Scientist: The target is FlgB, a flagellar basal body rod protein from Planctomycetota, and the binder is a nanobody.

Target sequence: MGLSDTNVVLLSKLLDLTATKNKVIANNIANVNTPGYKKSDVSFEKELIKAVESKDIRKIQNLQESISVSNAKGTRKSGNNVDLDQELVSFYQMSDRHNIYLEILSQKFKGMIAAIQGK

Starting nanobody: QVQLQESGGGLVQPGGSLRLSCAASGSTFNIIFTGWYRQAPGKQREQVATIDIDGDTLYADSVKGRFTISRDNAKNTVYLQMNSLKPEDTAVYYCNAISLIRRRKLEQSWGQGTQVTVSS

The two are predicted to dock like this:
């Protein structure tokens, strides 16, 4: 990796984490009508922040997200705590964030590929 | 949470110049990535220019050589100097930031946008 290795590693990890988050949100949405279903959530920010502050590329690369069942209050008699509107908003927001990371990383790689090809 | 305020848009003739500003405010934060994006009516949002925490800049091919992104850390402000403007640059320009809030939370923020119109 070049002189920006930490930022490239960070962006790559953020892409993985946001993709995982969106998969979990999509599963919650798919279970909006499943009796007794409790939505899952993805946590990664605490560990990511520690890794970024240490500037340790290996800690960033090896970071493991946490997936847990949410304690969020639900009012539905079925016991399901999925709020479809909230999950949809979260899905679009995380997708938007994912696209921002992808655009930044793609431009970094585009410059690297062009240099290799002599362009 | 971080709030972003754009300014500096307006109407300009082809070949003209504008300077956009994006002032960041809020709780204690560090900006990791920030930049400018634009969206013309009926088109998808596109990246214009970004600057990372190390000061490395990236530009879309369509604006390279004409636009310059810069940052004033003392003012928590990011600028986009737009020279040699073309009608194709007409869009709403949005500021974006990926920030660490109080060393606890990674947050994405968007400004509300500023209109840039380039017409003869």
């Amino acid at each position: 990796m070049g002189l920006s290795d930490t930022n490239v590693v960070l962006l790559s990890k953020l892409l993985d984490l946001t993709a995982t988050k969106n998969k979990v949100i999509a599963n919650n949405i798919a279970n909006v009508n499943t009796p007794g279903y409790k939505k899952s959530d993805v946590s990664f920010e605490k560990e990511l922040i520690k890794a970024v502050e240490s500037k340790d590329i290996r800690k960033i690369q090896n970071l493991q997200e946490s997936i847990s069942v949410s304690n969020a209050k639900g009012t539905r008699k079925s016991g399901n705590n999925v709020d479809l509107d909230q999950e949809l908003v979260s899905f679009y927001q995380m997708s938007d964030r994912h696209n921002i990371y992808l655009e930044i990383l793609s431009q970094k790689f585009k410059g690297m590929i062009a240099a290799i090809q002599g362009k | 949470q971080v709030q972003l305020q754009e300014s500096g848009g307006g109407l300009v003739q082809p070949g003209g110049s504008l300077r956009l500003s994006c002032a960041a405010s809020g709780s204690t934060f560090n900006i990791i990535f920030t930049g400018w994006y634009r969206q013309a009516p009926g088109k998808q949002r596109e990246q214009v220019a970004t600057i990372d925490i190390d000061g490395d800049t990236l530009y879309a091919d369509s604006v390279k050589g004409r636009f310059t992104i810069s940052r004033d850390n003392a003012k928590n402000t990011v600028y986009l100097q737009m020279n040699s403007l073309k009608p194709e640059d007409t869009a709403v320009y949005y500021c974006n930031a990926i920030s660490l809030i109080r060393r606890r939370k990674l947050e994405q923020s968007w400004g509300q946008g500023t209109q840039v119109t380039v017409s003869s």

Where do they meet?

Colleague: On a helical surface of FlgB. Numbering each chain sequentially, without an antibody scheme, binder Phe33 lies against target Leu10, Leu11 and Ile104, while binder Tyr37 and Trp110 cover target Ile100. Polar contacts reach target residues including Asn7, Glu53, Asp96 and Lys108. All structures here are modeled, and every effect on binding is a prediction, not a measurement.

Scientist: The first step mutates the binder's Asp54 to His and Arg104 to Thr. What happens?

Colleague: Predicted affinity falls sharply, so the starting design remains our reference, the best so far. Asp54 in CDR2 hydrogen bonds to target Asn7, while Arg104 in CDR3 only grazes target Glu45 and Ile49. The variant cannot be placed reliably, so its contacts are unknown and neither mutation can be singled out.

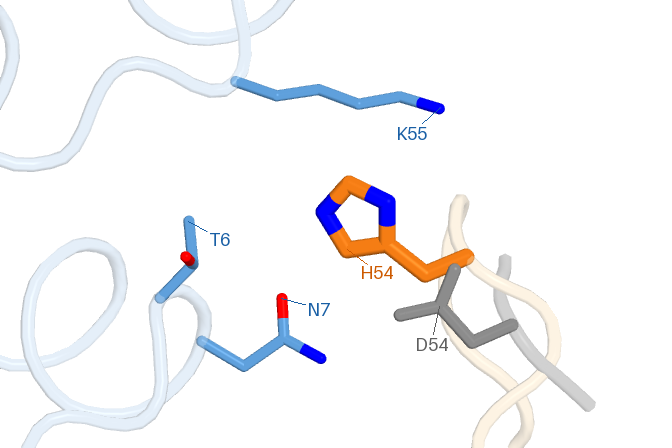
Asp54 to His near target Thr6, Asn7 and Lys55, with the old side chain gray, the new one orange and target residues blue. Only one of the repeated predictions is pictured each time, with dashes for its possible hydrogen bonds; a bond that most other predictions lack is treated as absent in the text.

Scientist: What about Leu58 to Asn with Ile101 to Thr?

Colleague: Predicted affinity is about level, and the reference stays. In CDR2, Asn58 keeps leucine's contacts with target Gln107 and Lys108 and adds a hydrogen bond to the Gln107 backbone, perhaps merely replacing one to water. Position 101 in CDR3 makes no lasting contact either way.

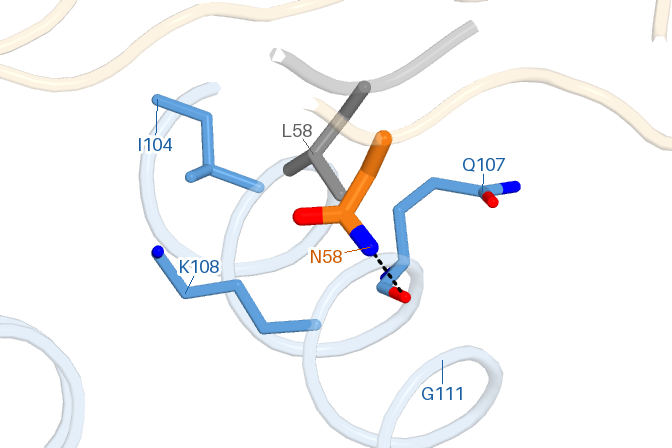
Leu58 to Asn beside target Gln107 and Lys108.

Scientist: And Asp52 to Leu with Arg104 to Tyr?

Colleague: This pair is predicted to improve binding and becomes the reference. In CDR2, Asp52's hydrogen bond to target Asn7 and salt bridge to Lys108 give way to leucine packing against both. Binder Thr50 gains contact with target Ile104, and binder Ile53 and Tyr59 gain backbone hydrogen bonds with target Asn7 and Gln107, though binder Gln47 leaves target Glu103. Tyr104 only skims the surface, as arginine does, so a better seated CDR2 is a plausible cause, but neither mutation is tested alone.

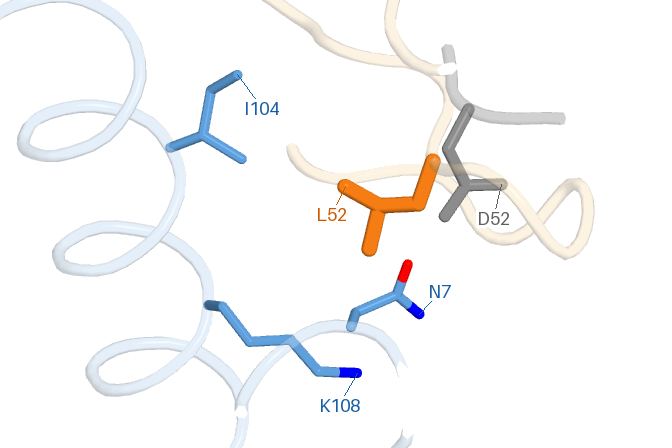
Asp52 to Leu among target Asn7, Ile104 and Lys108.

Scientist: What does Leu100 to Tyr do?

Colleague: Predicted affinity rises, and the mutation is kept. This CDR3 residue still touches target Ile49, but now also lies against Glu53 and hydrogen bonds to it. Tyrosine's ring and hydroxyl seem suited to a spot where nonpolar and acidic side chains meet. Binder Leu106 also settles against target Glu45 and Ile49, with a backbone hydrogen bond to Glu45.

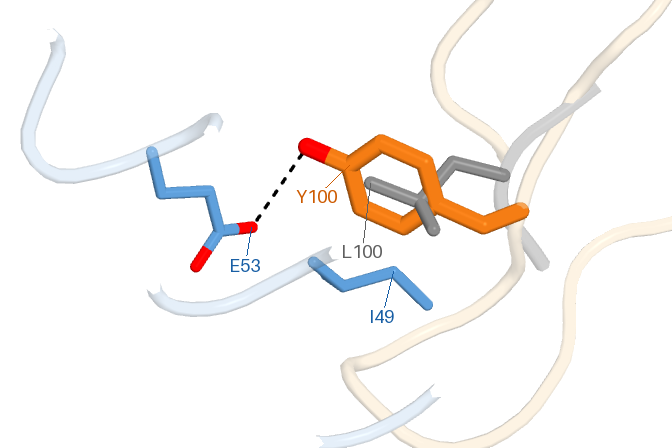
Leu100 to Tyr beside target Ile49 and Glu53.

Scientist: Next, Leu52 to Ile with Asp54 to Arg?

Colleague: That is expected to hurt badly, and the reference holds. The nanobody adopts another pose, in which both positions leave target Asn7: Ile52 meets target Phe91, and Arg54 brushes target Asn99. Both steps replacing Asp54 fare poorly, suggesting its hydrogen bond matters, though each includes another mutation.

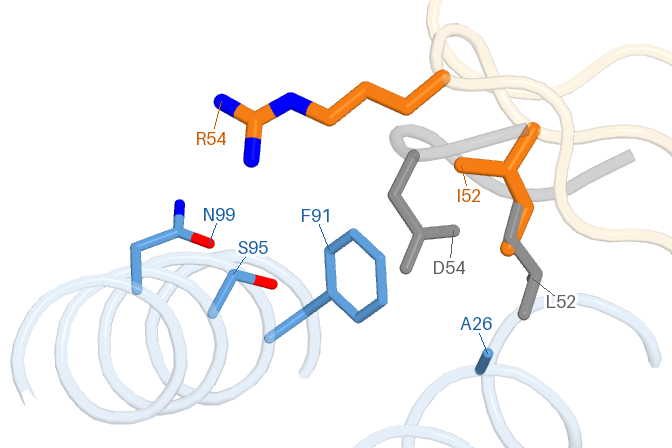
Leu52 to Ile and Asp54 to Arg near target Phe91 and Asn99, with the old binder laid onto the new pose.

Scientist: How about Ile32 to Tyr?

Colleague: Predicted binding is essentially unchanged, so it is not adopted. In CDR1, Ile32 hardly reaches target Leu10, whereas tyrosine rests on target Val52. However, binder Tyr100 loses its packing against target Glu53, as does binder Leu106 against target Ile49, which may cancel the gain.

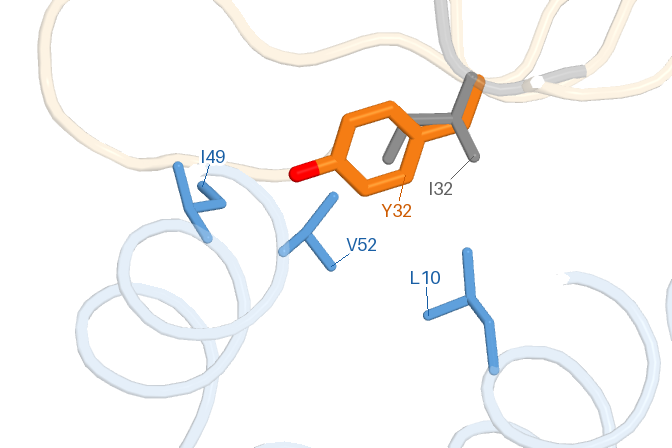
Ile32 to Tyr near target Leu10, Ile49 and Val52.

Scientist: What comes of Leu58 to Asn, Tyr100 to Gln and Gln108 to Asn?

Colleague: A steep fall in predicted affinity, so none is kept. No dependable pose emerges. In the reference, Tyr100 engages target Ile49 and Glu53, and Gln108 in CDR3 engages target Asp96 and Arg97. Since Asn58 is tolerated in an earlier step, losing the ring at 100 or shortening 108 is the likelier cause.

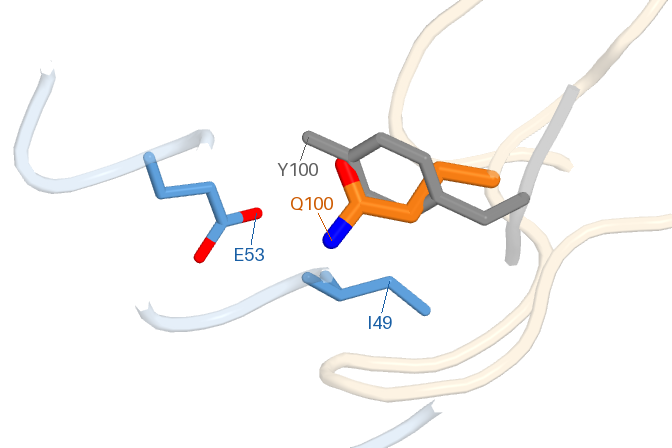
Tyr100 to Gln near target Ile49 and Glu53, with the variant laid onto the earlier design's pose.

Scientist: And Leu58 to Glu alone?

Colleague: It is predicted to impair binding, so leucine stays. Glutamate forms a salt bridge with target Lys108 but loses target Gln107, which both leucine and asparagine touch. The charge pair may not repay that loss and the cost of stripping water from a carboxylate.

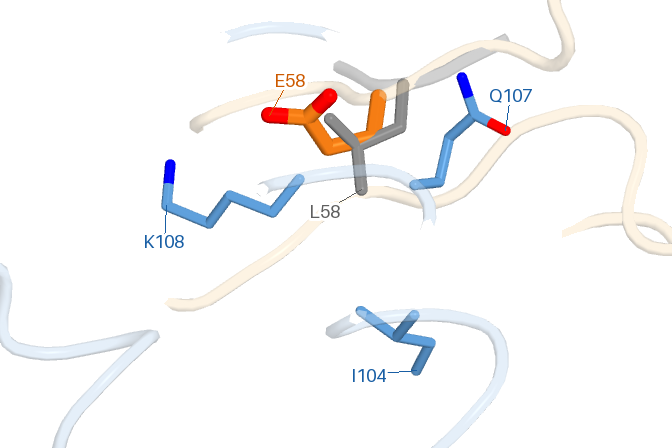
Leu58 to Glu beside target Ile104, Gln107 and Lys108.

Scientist: What about Thr28 to Ile, Asn30 to Arg and Ile32 to Tyr, all in CDR1?

Colleague: Together they are expected to help, and all enter the reference. Arg30 makes a salt bridge to target Glu53, where asparagine has no stable contact. Tyr32 rests on target Val52 and hydrogen bonds to Glu53, while binder Tyr100 gives up that bond. Binder Tyr104 gains target Lys50, and binder Leu106 loses its packing against target Glu45. Since position 28 stays off the target and Tyr32 alone is neutral, I infer that Arg30 contributes, possibly together with Tyr32.

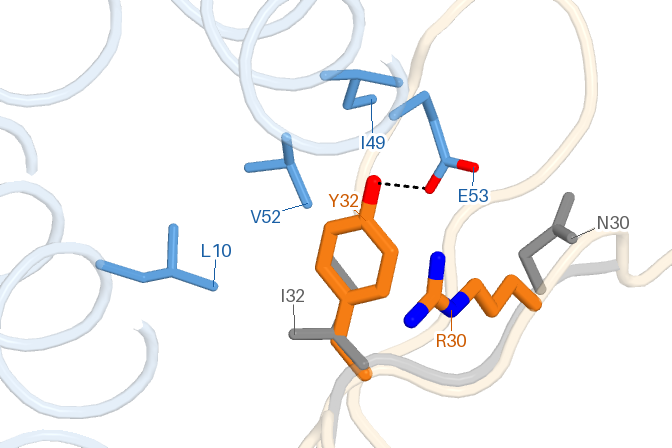
Ile32 to Tyr and Asn30 to Arg near target Val52 and Glu53.

Scientist: Then Tyr32 to Trp, Leu52 to Phe and Ile98 to Asp?

Colleague: Predicted affinity falls a long way, and the reference stands. The larger rings touch more of the target: Trp32 reaches Leu10, Leu14, Leu48, Ile49 and Val52, and Phe52 adds Leu11 and Ile104. Yet binder Arg30 loses its salt bridge and binder Ile53 its backbone bond. Asp98 in CDR3 hydrogen bonds to target Tyr101, but puts a charge where isoleucine offers nonpolar packing. Crowding or charge burial could be responsible.

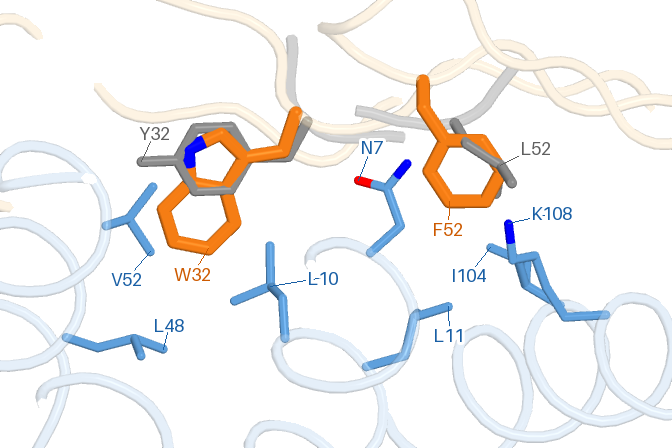
Tyr32 to Trp and Leu52 to Phe among target Asn7, Leu10, Leu11, Val52 and Ile104.

Scientist: How do Tyr32 to Arg and Tyr104 to Ile fare?

Colleague: They are predicted to impair binding severely and are dropped. Arg32 forms a salt bridge with target Glu53 but leaves Val52. Tyr104 spans target Lys46, Ile49 and Lys50, whereas isoleucine reaches only Lys46. Both mutations remove a broad ring, so lost packing may outweigh the new charge pair.

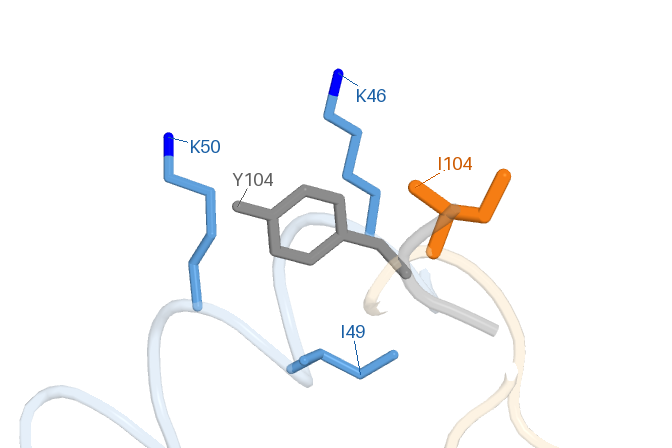
Tyr104 to Ile beside target Lys46, Ile49 and Lys50.

Scientist: And Arg30 to Lys, Ile53 to Leu and Leu106 to Gln?

Colleague: Predicted affinity falls heavily, leaving the reference in place. Lys30 keeps the charge but not the bridge to target Glu53. Leu53 loses the backbone bond to target Asn7. In CDR3, Gln106 touches target Glu45 but lacks leucine's packing against Ile49 and its backbone bonds with Glu45 and Arg97. With losses in every loop, the blame cannot be divided.

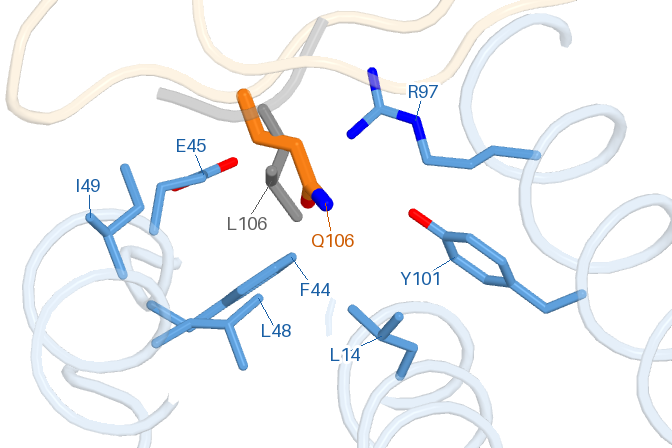
Leu106 to Gln among target Glu45, Ile49 and Arg97.

Scientist: What does Asn96 to Arg do?

Colleague: It is expected to hurt, so asparagine stays. At the base of CDR3, arginine presses against target Ile100, which asparagine scarcely reaches. But binder Trp110 loses its hydrogen bond to target Asp96, and binder Arg30 comes near the like charge of target Lys55. The bulkier residue may shift the interface unfavorably.

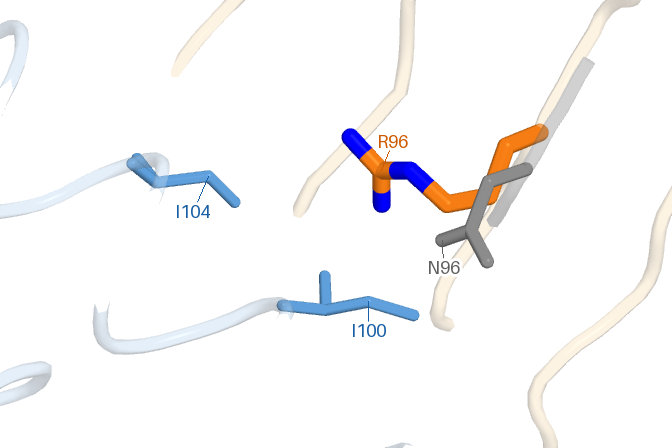
Asn96 to Arg near target Ile100 and Ile104.

Scientist: What about Arg30 to Asn, Leu58 to His and Ile98 to Val?

Colleague: The fall in predicted affinity is large, and none is retained. His58 still meets target Gln107 and Lys108, and Val98 still meets target Tyr101. Asn30, however, loses the bridge to target Glu53, and the hydrogen bonds from binder Tyr32 and Ile53 also go. That points toward Arg30 without isolating it.

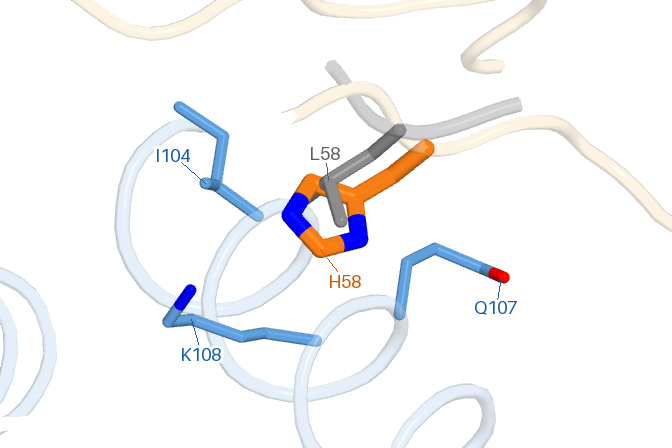
Leu58 to His beside target Ile104, Gln107 and Lys108.

Scientist: And Tyr59 to Gly?

Colleague: Predicted affinity holds about steady, and the reference keeps tyrosine. Either residue at this CDR2 position only brushes target Gln107, so the ring appears to add little to the interface.

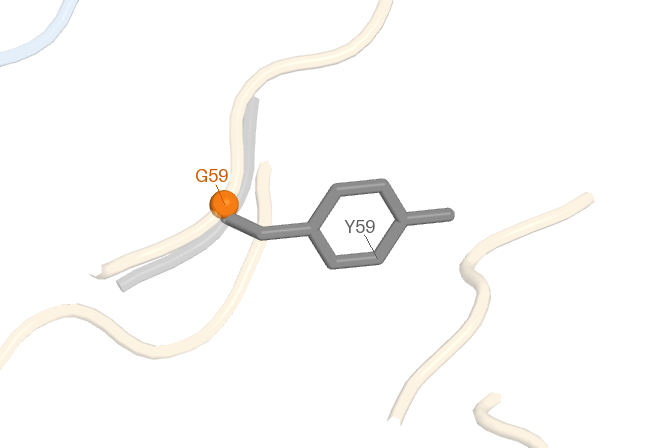
Tyr59 to Gly, with no target residue close enough to be drawn.

Scientist: What follows from Ile53 to Tyr, Ile98 to Leu and Tyr100 to Arg?

Colleague: This step is predicted to impair binding and is set aside. Tyr53 keeps the backbone bond to target Asn7 and adds Val52, Leu98 keeps target Tyr101, and Arg100 touches target Ile49 while bridging to Glu53. These local contacts do not explain the result. The cost may lie elsewhere, as binder Phe33 loses target Ile104 and binder Tyr37 loses target Ile100.

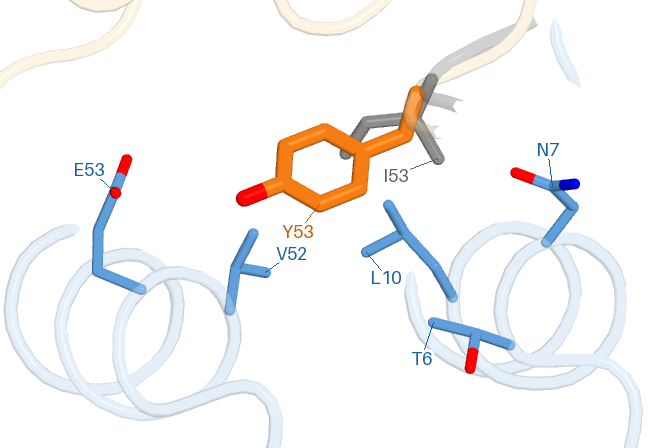
Ile53 to Tyr near target Asn7, Leu10 and Val52.

Scientist: How about Arg30 to Tyr with Phe33 to Leu?

Colleague: The pair is expected to hurt greatly, so the reference is unchanged. Tyr30 has no stable partner in place of target Glu53. In the same loop, the smaller Leu33 touches target Tyr101 instead of Leu10, Leu11 and Ile104. Binder Tyr32 and Ile53 lose their hydrogen bonds too. Either the missing bridge or the vacated hydrophobic patch could account for it.

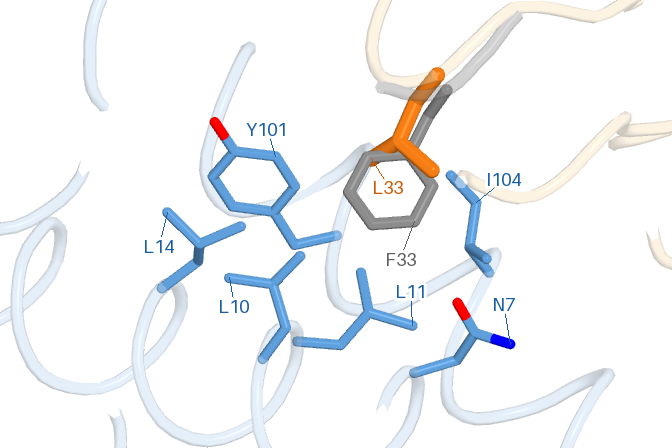
Phe33 to Leu among target Leu10, Leu11, Tyr101 and Ile104.

Scientist: Which design is best overall?

Colleague: The one carrying Thr28 to Ile, Asn30 to Arg, Ile32 to Tyr, Asp52 to Leu, Leu100 to Tyr and Arg104 to Tyr. Its predicted binding is far better than the start's, and its interface is modeled with confidence.

Final sequence: QVQLQESGGGLVQPGGSLRLSCAASGSIFRIYFTGWYRQAPGKQREQVATILIDGDTLYADSVKGRFTISRDNAKNTVYLQMNSLKPEDTAVYYCNAISYIRRYKLEQSWGQGTQVTVSS

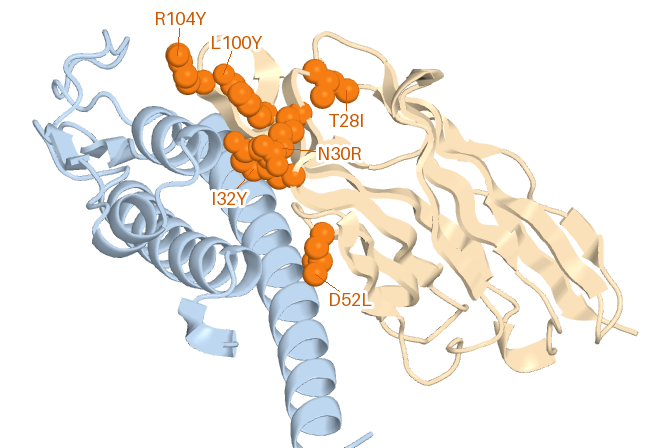
The whole final complex, with the target pale blue, the binder pale orange and side chains that differ from the start as orange spheres.

Scientist: So what does this target want from a binder?

Colleague: The predictions favor a nonpolar center: binder Phe33 on target Leu10, Leu11 and Ile104, binder Ile98 on target Tyr101, and binder Tyr37 and Trp110 on target Ile100. Along the target helix from Lys46 to Glu53, they favor tyrosines at binder positions 32, 100 and 104, with Arg30 pairing with target Glu53. Of these, only Tyr100 shows a predicted gain in isolation.

Around target Asn7, they favor binder Leu52 for packing, with hydrogen bonds from Asp54 and the Ile53 backbone. Binder Leu58 covers target Gln107 and Lys108, binder Leu106 lies on target Ile49, and binder Arg45, Gln108 and Trp110 supply polar partners for target Asp96.

They disfavor glutamate at binder position 58 and arginine at 96. Less certainly, since the mutations come in groups, they argue against replacing Arg30, Phe33 or Asp54, putting a charge at 98, or enlarging 32 and 52. Avoid gaining a salt bridge or extra packing at the expense of the contacts that hold the loops in place.